Nanobody variants against a PPPDE domain-containing protein

The target is a PPPDE domain-containing protein from Saccharomycetales: MEESYPVKLYIYDISKGLAKQLSPQLLGLTIDGVWHTSVVYKDVEIYYGNGVQQSVPGKTHHGIPLEVVDMGETNVPPEVVKEFLNEISEHYTPEKYDLFDHNCNHMSQQLCEFLVGKSIPNHISSLPQTVLQTPFGQMLRPMIEQSLRPTVTAETLQPANLI

The starting binder is a nanobody of 120 residues: QLQLVESGGGLVQAGGSLRLSCTASGFADLMGWFRQGPGKEREFVASIQYNNPQTYYADSVKGRFTISRDNAKNTLYLQMNSLKSEDTAVYYCAAKKFFTPSDREDFDYWGKGTRVTVSS

Structure prediction before any mutation:
Amino acid sequence: MEESYPVKLYIYDISKGLAKQLSPQLLGLTIDGVWHTSVVYKDVEIYYGNGVQQSVPGKTHHGIPLEVVDMGETNVPPEVVKEFLNEISEHYTPEKYDLFDHNCNHMSQQLCEFLVGKSIPNHISSLPQTVLQTPFGQMLRPMIEQSLRPTVTAETLQPANLI
Amino acid sequence: QLQLVESGGGLVQAGGSLRLSCTASGFADLMGWFRQGPGKEREFVASIQYNNPQTYYADSVKGRFTISRDNAKNTLYLQMNSLKSEDTAVYYCAAKKFFTPSDREDFDYWGKGTRVTVSS
């Protein structure tokens, strides 16, 4: 007897429109946003920032989700999901966070693949490579990381408990 | 300690079919089959993930073998059709509790194996 649970992906633009406004001038191409994603499972929003965080859905410092994607349903037992999150938390620590190489979207990708066998939307997961392949992207990387660090390392505003 | 127990091996004529089973003592994300023929190194046969079951096959068995699993029973299957003498081997069930794509053939738990002999 297996229960299934819906899995949603919340997508936020943490640049709040500035990426689209500034990227043509700074990078030579338009970037539609700086994407943060979280996975909502059993009424808990799960994301990587200052470590692996669990929040009341839609109540994080990232604001209002720009998009909510239905990822499907998972039949992984809830106790196994909790064990998986504990297992990966050593790989998603605050000090390992890197906006380009090891960020919230990498964890959302891993979690979605585990829960439902699906990837997050490609335009989200491919964005760091797109930026770094531009003439200016590597030069601007330190400034981009510095400007976004307070947002990505902020404490969870309304913590929740997964099951 | 995740335990894996294979069954279903035996003697079969070339062109015939055989179905292997492997029961796991608990959850495993990635499960798969390996085989070791006489005087050969162990080789990958097939694997399958827990969710949205993506399957992966060695070229030598593609189209002839089908991997599947019953997650409610923690049981892995290998349906082997159109068997050839070169399929003669000990078949091992393998598992990884938590899988990433980079670890597609890196398994942590192994069964004792079940022998398949294909006679010509």

Residues are numbered sequentially along each chain, not by an antibody scheme. The target site combines helical residues, including Val80, Glu83, Phe84, Glu87 and Glu113 through Val116, with loop residues such as Asn75, Val76, Pro77 and Gly117. All structures and binding outcomes here are computational estimates, and none has been measured. Each round makes one mutation in the template, meaning the best binder so far.

Problem 1. Binder Phe98 rests against target Glu83, Phe84, Glu87 and Phe114. Does Phe98 to Tyr favour or disfavour binding?

Solution. It is predicted to disfavour binding strongly. The variant has no reliable pose, but the added hydroxyl may be hard to accommodate between the target's helices.

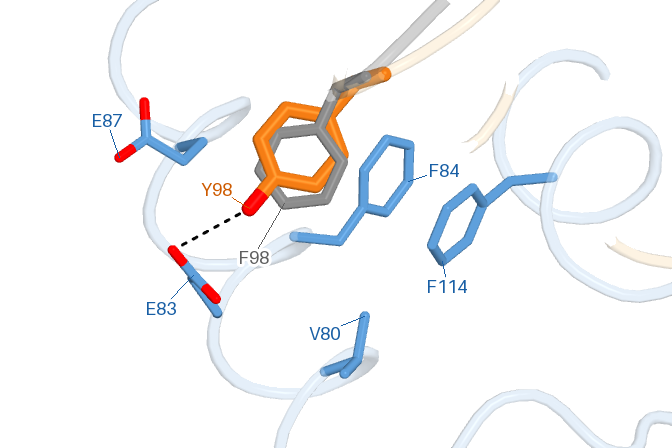
Phe98 to Tyr, with the old side chain in gray, the new in orange, and target Val80, Glu83, Phe84, Glu87 and Phe114 in blue. Here and below, any dashes link polar atoms that lie close in one sampled model; the text counts only contacts that most of the models share.

Problem 2. Binder Tyr50 touches target Asn75 and Val76 and hydrogen-bonds to the Asn75 backbone. Does Tyr50 to His compromise binding relative to the template?

Solution. Yes, predicted binding is weaker. The new contacts are uncertain, though histidine may be too short to reach the same backbone group.

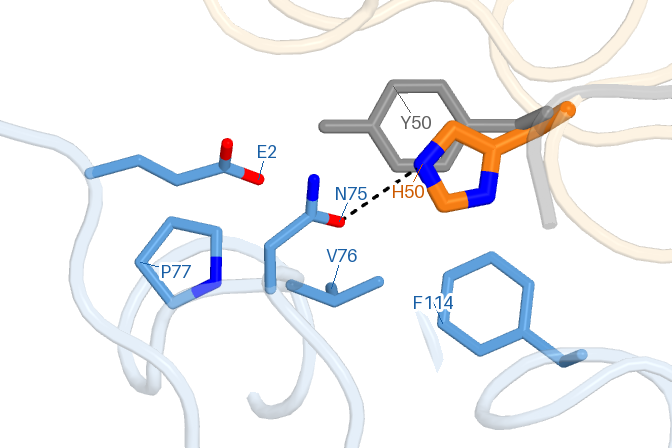
Tyr50 to His, with target Asn75, Val76 and Pro77.

Problem 3. Should Tyr50 to Trp, at that same contact with target Asn75 and Val76, be avoided?

Solution. Yes, computed binding drops. No dependable pose emerges, and the larger ring perhaps fits this loop less well than tyrosine.

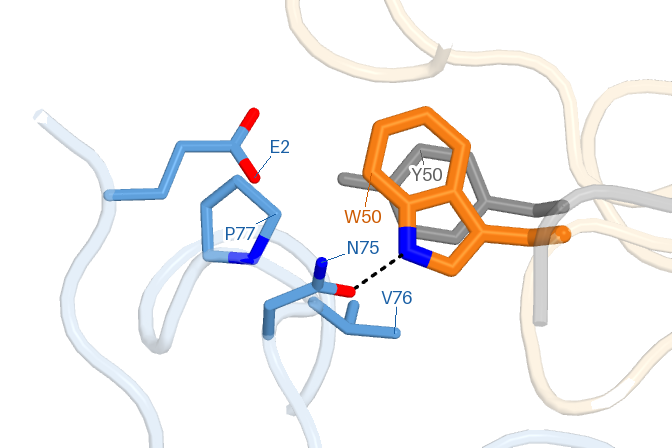
Tyr50 to Trp, with target Glu2, Asn75, Val76 and Pro77.

Problem 4. Binder Asn52 touches target Gly117 and hydrogen-bonds to its backbone. Would Asn52 to Gly be expected to raise or lower binding?

Solution. Raise it, according to the prediction, and Gly52 enters the template. Glycine makes no lasting target contact, and binder Tyr50 loses its packing against target Asn75. The contacts do not explain the gain, although glycine may let the binder loop bend more comfortably.

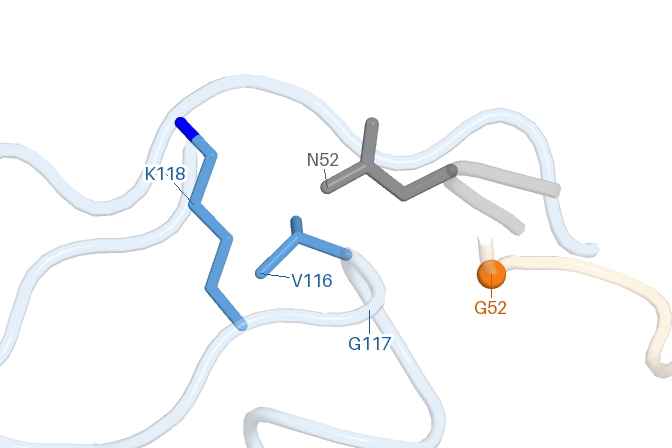
Asn52 to Gly, with target Val116, Gly117 and Lys118.

Problem 5. Binder Phe27 lies against target Val76, Val80 and Phe114. In which direction does Phe27 to Met push binding?

Solution. Sharply downward in the prediction, with no trustworthy pose. A flexible chain probably covers this hydrophobic patch less well than a flat ring.

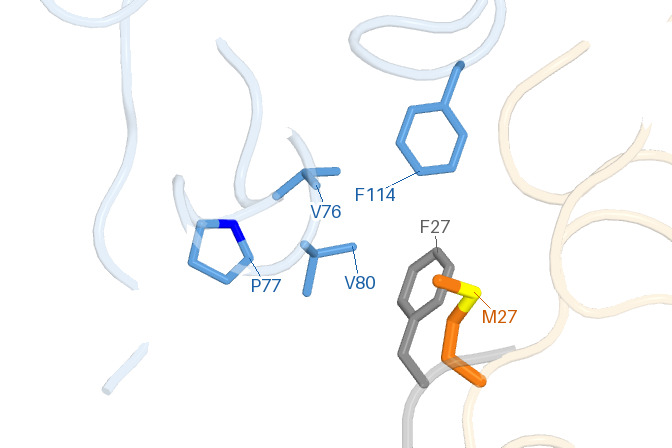
Phe27 to Met, with target Val76, Pro77, Val80 and Phe114.

Problem 6. Binder Asp29 touches target Phe114. Does Asp29 to Phe improve complementarity at the interface?

Solution. No, modelled binding worsens greatly, and the binder cannot be placed with confidence. Pairing two aromatic rings sounds attractive, but there may be too little room.

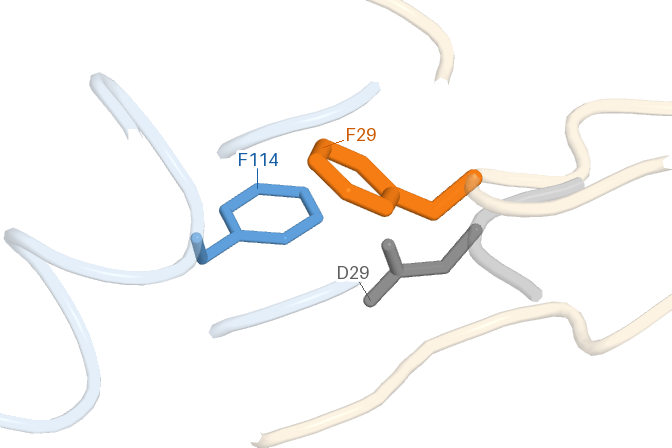
Asp29 to Phe, with target Phe114.

Problem 7. Return to binder Phe27, over target Val76, Val80 and Phe114. Does Phe27 to Leu favour or disfavour binding?

Solution. It heavily disfavours predicted binding and leaves the pose unresolved. Together with methionine, leucine suggests that hydrophobicity alone cannot replace the ring's size and shape.

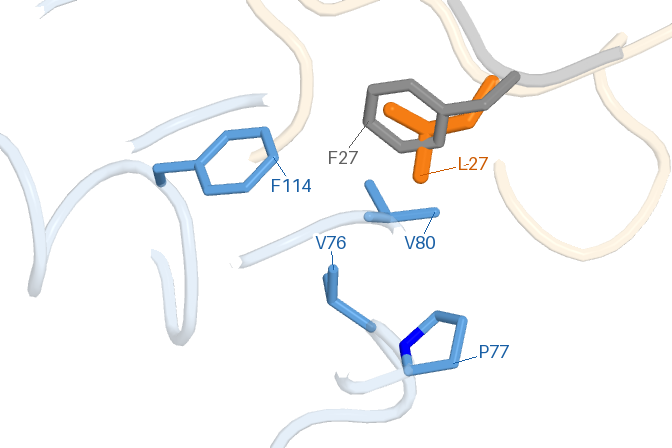
Phe27 to Leu, with target Val76, Pro77, Val80 and Phe114.

Problem 8. In the current template, binder Phe98 contacts target Val80, Glu83, Phe84, Glu87 and Phe114. Does Phe98 to Ile compromise binding?

Solution. Yes, severely, as computed. Ile98 keeps target Phe84 and Glu87 and adds Ile88, but gives up Val80, Glu83 and Phe114. Other contacts rearrange, and the binder loses both the Tyr50 hydrogen bond to target Asn75 and the Lys97 salt bridge to target Glu83. The phenyl ring seems to help seat the whole interface.

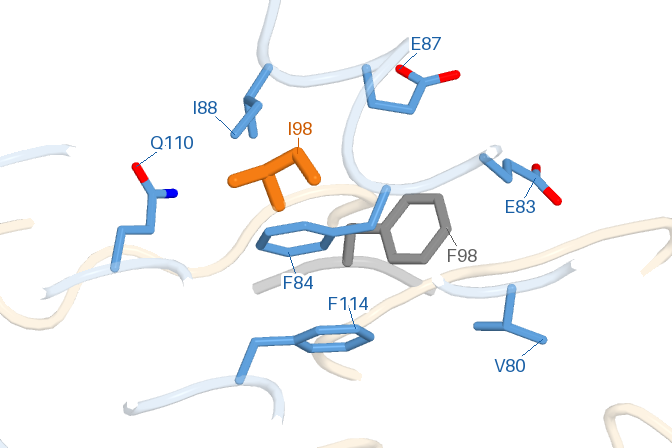
Phe98 to Ile, with target Val80, Glu83, Phe84, Glu87, Ile88 and Phe114.

Problem 9. Binder Phe98 still spans those target helices. With Gly52 now present, should Phe98 to Tyr be avoided?

Solution. Yes, predicted binding again drops steeply, without a reliable pose. The hydroxyl appears unwelcome in either background.

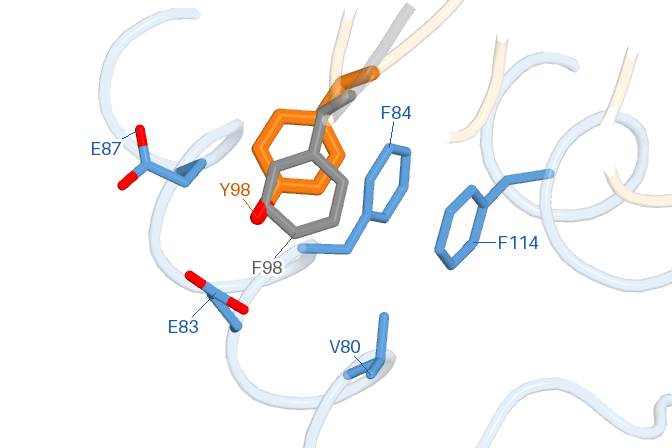
Phe98 to Tyr, with target Val80, Glu83, Phe84, Glu87 and Phe114.

Problem 10. Binder Asn51 hydrogen-bonds to the backbone of target Phe114 and Leu115. Would Asn51 to Gln be expected to raise or lower binding?

Solution. Neither; binding is expected to stay about the same, and the template keeps Asn51. Gln51 preserves the hydrogen bonds and touches target Leu115, Val116 and Gly117, while binder Tyr50 gains packing and a hydrogen bond with target Asn75. The cost of ordering a longer side chain may offset these additions.

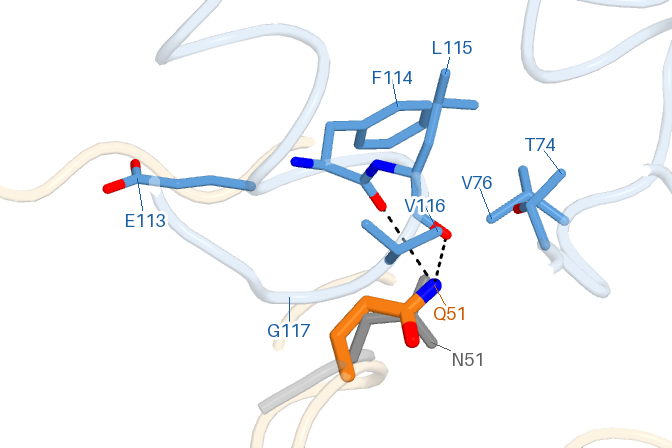
Asn51 to Gln, with target Phe114, Leu115, Val116 and Gly117.

Problem 11. Consider binder Asn51 again, bonded to the backbone of target Phe114 and Leu115. In which direction does Asn51 to Ala push binding?

Solution. Upward in the prediction, so Ala51 joins Gly52 in the template. The hydrogen bonds disappear, alanine touches target Val116, and binder Tyr50 regains its packing against target Asn75. The amide's bonds may barely repay the cost of shedding water, whereas a methyl group is easily buried.

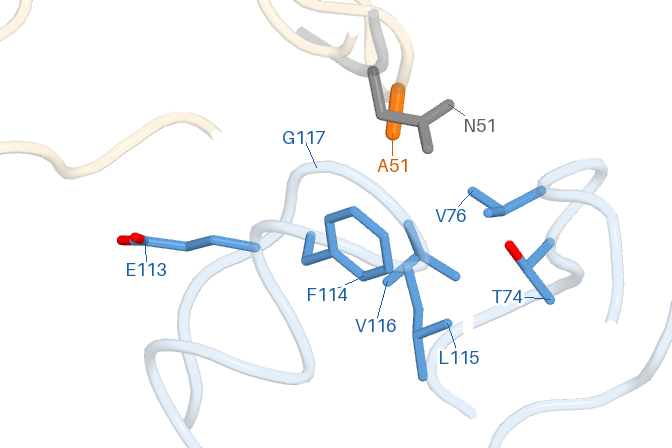
Asn51 to Ala, with target Phe114, Leu115, Val116 and Gly117.

Problem 12. Binder Tyr50 now touches target Asn75 and Val76 and retains its hydrogen bond to the Asn75 backbone. Does Tyr50 to Trp improve complementarity in this template?

Solution. No, computed binding is much worse. Trp50 touches both residues and hydrogen-bonds to Asn75, but no longer to its backbone. The precise geometry of tyrosine's bond may be what matters.

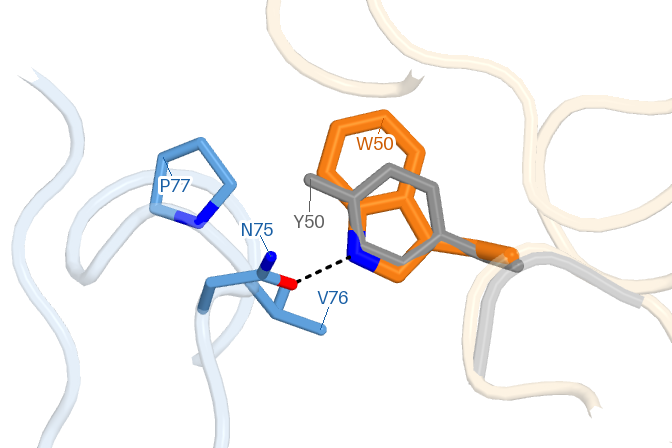
Tyr50 to Trp, with target Asn75, Val76 and Pro77.

Problem 13. Binder Gln49 only grazes target Glu113. Does Gln49 to Arg favour or disfavour binding?

Solution. It favours predicted binding, and Arg49 is carried forward with Ala51 and Gly52. Arginine just brushes target Glu113 and Phe114, while binder Gln54 gains contact with target Gly117. No salt bridge appears at Arg49, but longer-range attraction to Glu113 could contribute.

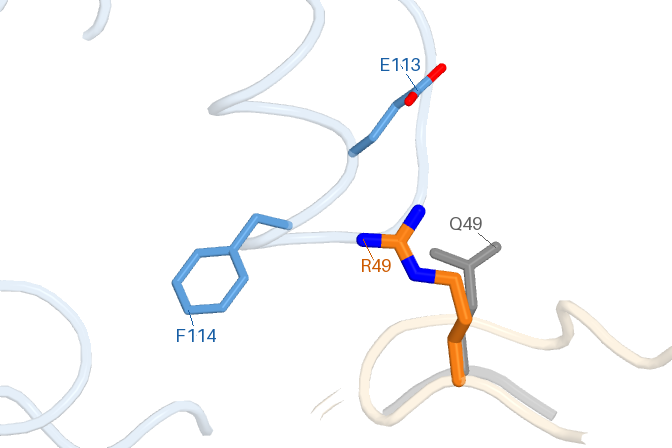
Gln49 to Arg, with target Glu113 and Phe114.

Problem 14. Binder Asp29 still rests against target Phe114. Does Asp29 to Met compromise binding relative to the template?

Solution. Yes, the predicted loss is large, and the pose is uncertain. Even a flexible hydrophobic chain seems a poor substitute for the short, charged aspartate.

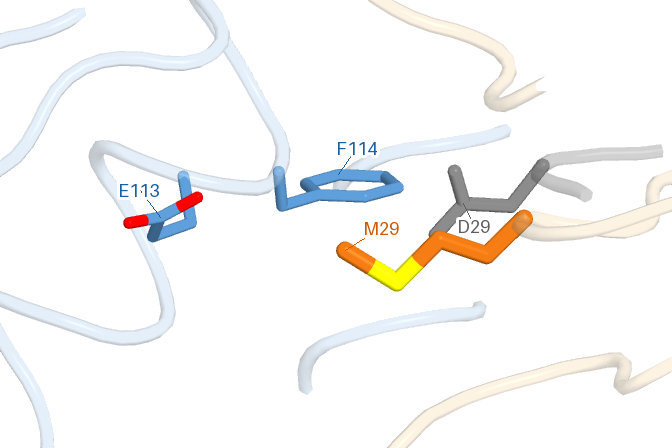
Asp29 to Met, with target Glu113 and Phe114.

Problem 15. At the same contact with target Phe114, should Asp29 to Leu be avoided?

Solution. Yes, modelled binding falls sharply, with no dependable placement. Leucine is closer to aspartate in shape, so lost charge or polarity may explain all three replacements better than crowding does.

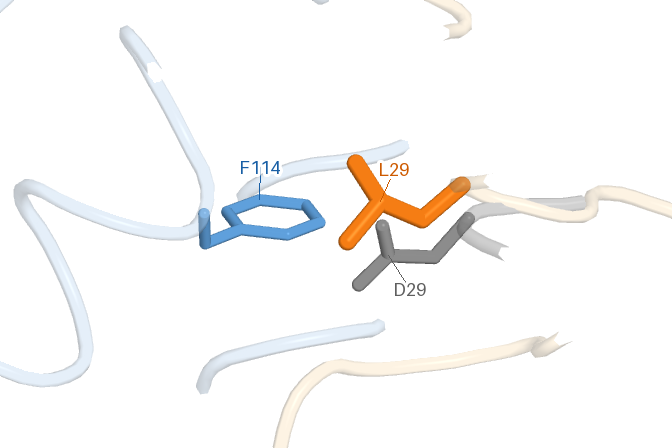
Asp29 to Leu, with target Phe114.

Problem 16. Binder Phe98 meets target Val80, Glu83, Phe84, Glu87 and Phe114. Would Phe98 to Leu be expected to raise or lower binding?

Solution. It is expected to lower it greatly. Like isoleucine, leucine reaches only target Phe84, Glu87 and Ile88. The binder shifts: its Phe27 leaves target Val76 and Pro77 and meets Phe84, and its Tyr50 loses the bond to the target Asn75 backbone. A smaller aliphatic group apparently cannot hold the original arrangement.

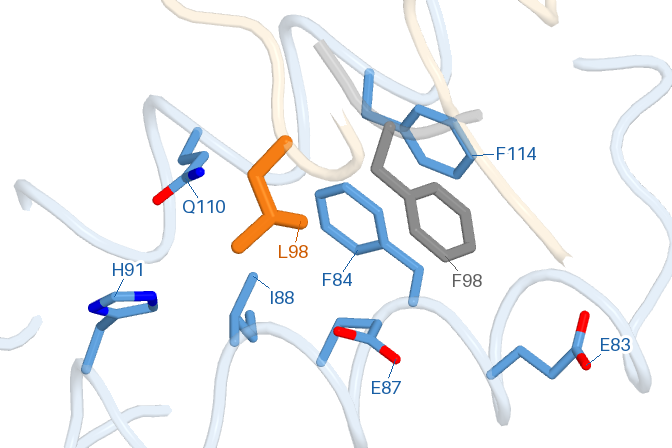
Phe98 to Leu, with target Glu83, Phe84, Glu87, Ile88 and Phe114.

Problem 17. Binder Tyr50 lies along target Asn75 and Val76, bonded to the Asn75 backbone. In which direction does Tyr50 to Thr push binding?

Solution. Far downward, as predicted, and no convincing pose is found. Threonine has a hydroxyl but probably lacks the reach and packing surface of tyrosine.

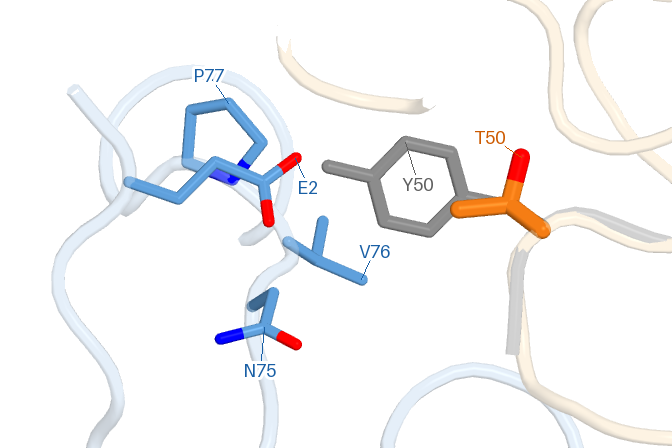
Tyr50 to Thr, overlaid on the template's pose, with target Glu2, Asn75, Val76 and Pro77.

The best design carries Gln49 to Arg, Asn51 to Ala and Asn52 to Gly. It ranks far above the start in predicted binding, and its interface is modelled with confidence. Its sequence is: QLQLVESGGGLVQAGGSLRLSCTASGFADLMGWFRQGPGKEREFVASIRYAGPQTYYADSVKGRFTISRDNAKNTLYLQMNSLKSEDTAVYYCAAKKFFTPSDREDFDYWGKGTRVTVSS

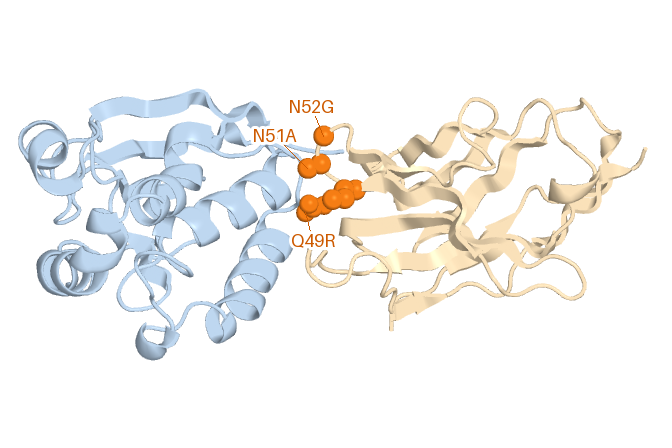
The final complex, with the target in pale blue, the binder in pale orange and the side chains that differ from the start as orange spheres.

Against this target, the predictions favour an interface carried by three aromatic binder residues. Phe27 covers target Val76, Pro77, Val80 and Phe114. Phe98 lies among target Val80, Glu83, Phe84, Glu87 and Phe114. Tyr50 rests on target Asn75 and Val76 and hydrogen-bonds to the Asn75 backbone. Binder Lys97 forms a salt bridge with target Glu83, and binder Gln54 and Ala72 touch target Gly117 and Glu2 respectively, though no round tests these three positions.

Around this core, the predictions favour aspartate at binder position 29, arginine at 49 near target Glu113, and small residues at 51 and 52, even at the expense of hydrogen bonds. They argue against hydrophobic replacements for Asp29, aliphatic replacements for either phenylalanine, an added hydroxyl at 98, and histidine, tryptophan or threonine in place of Tyr50.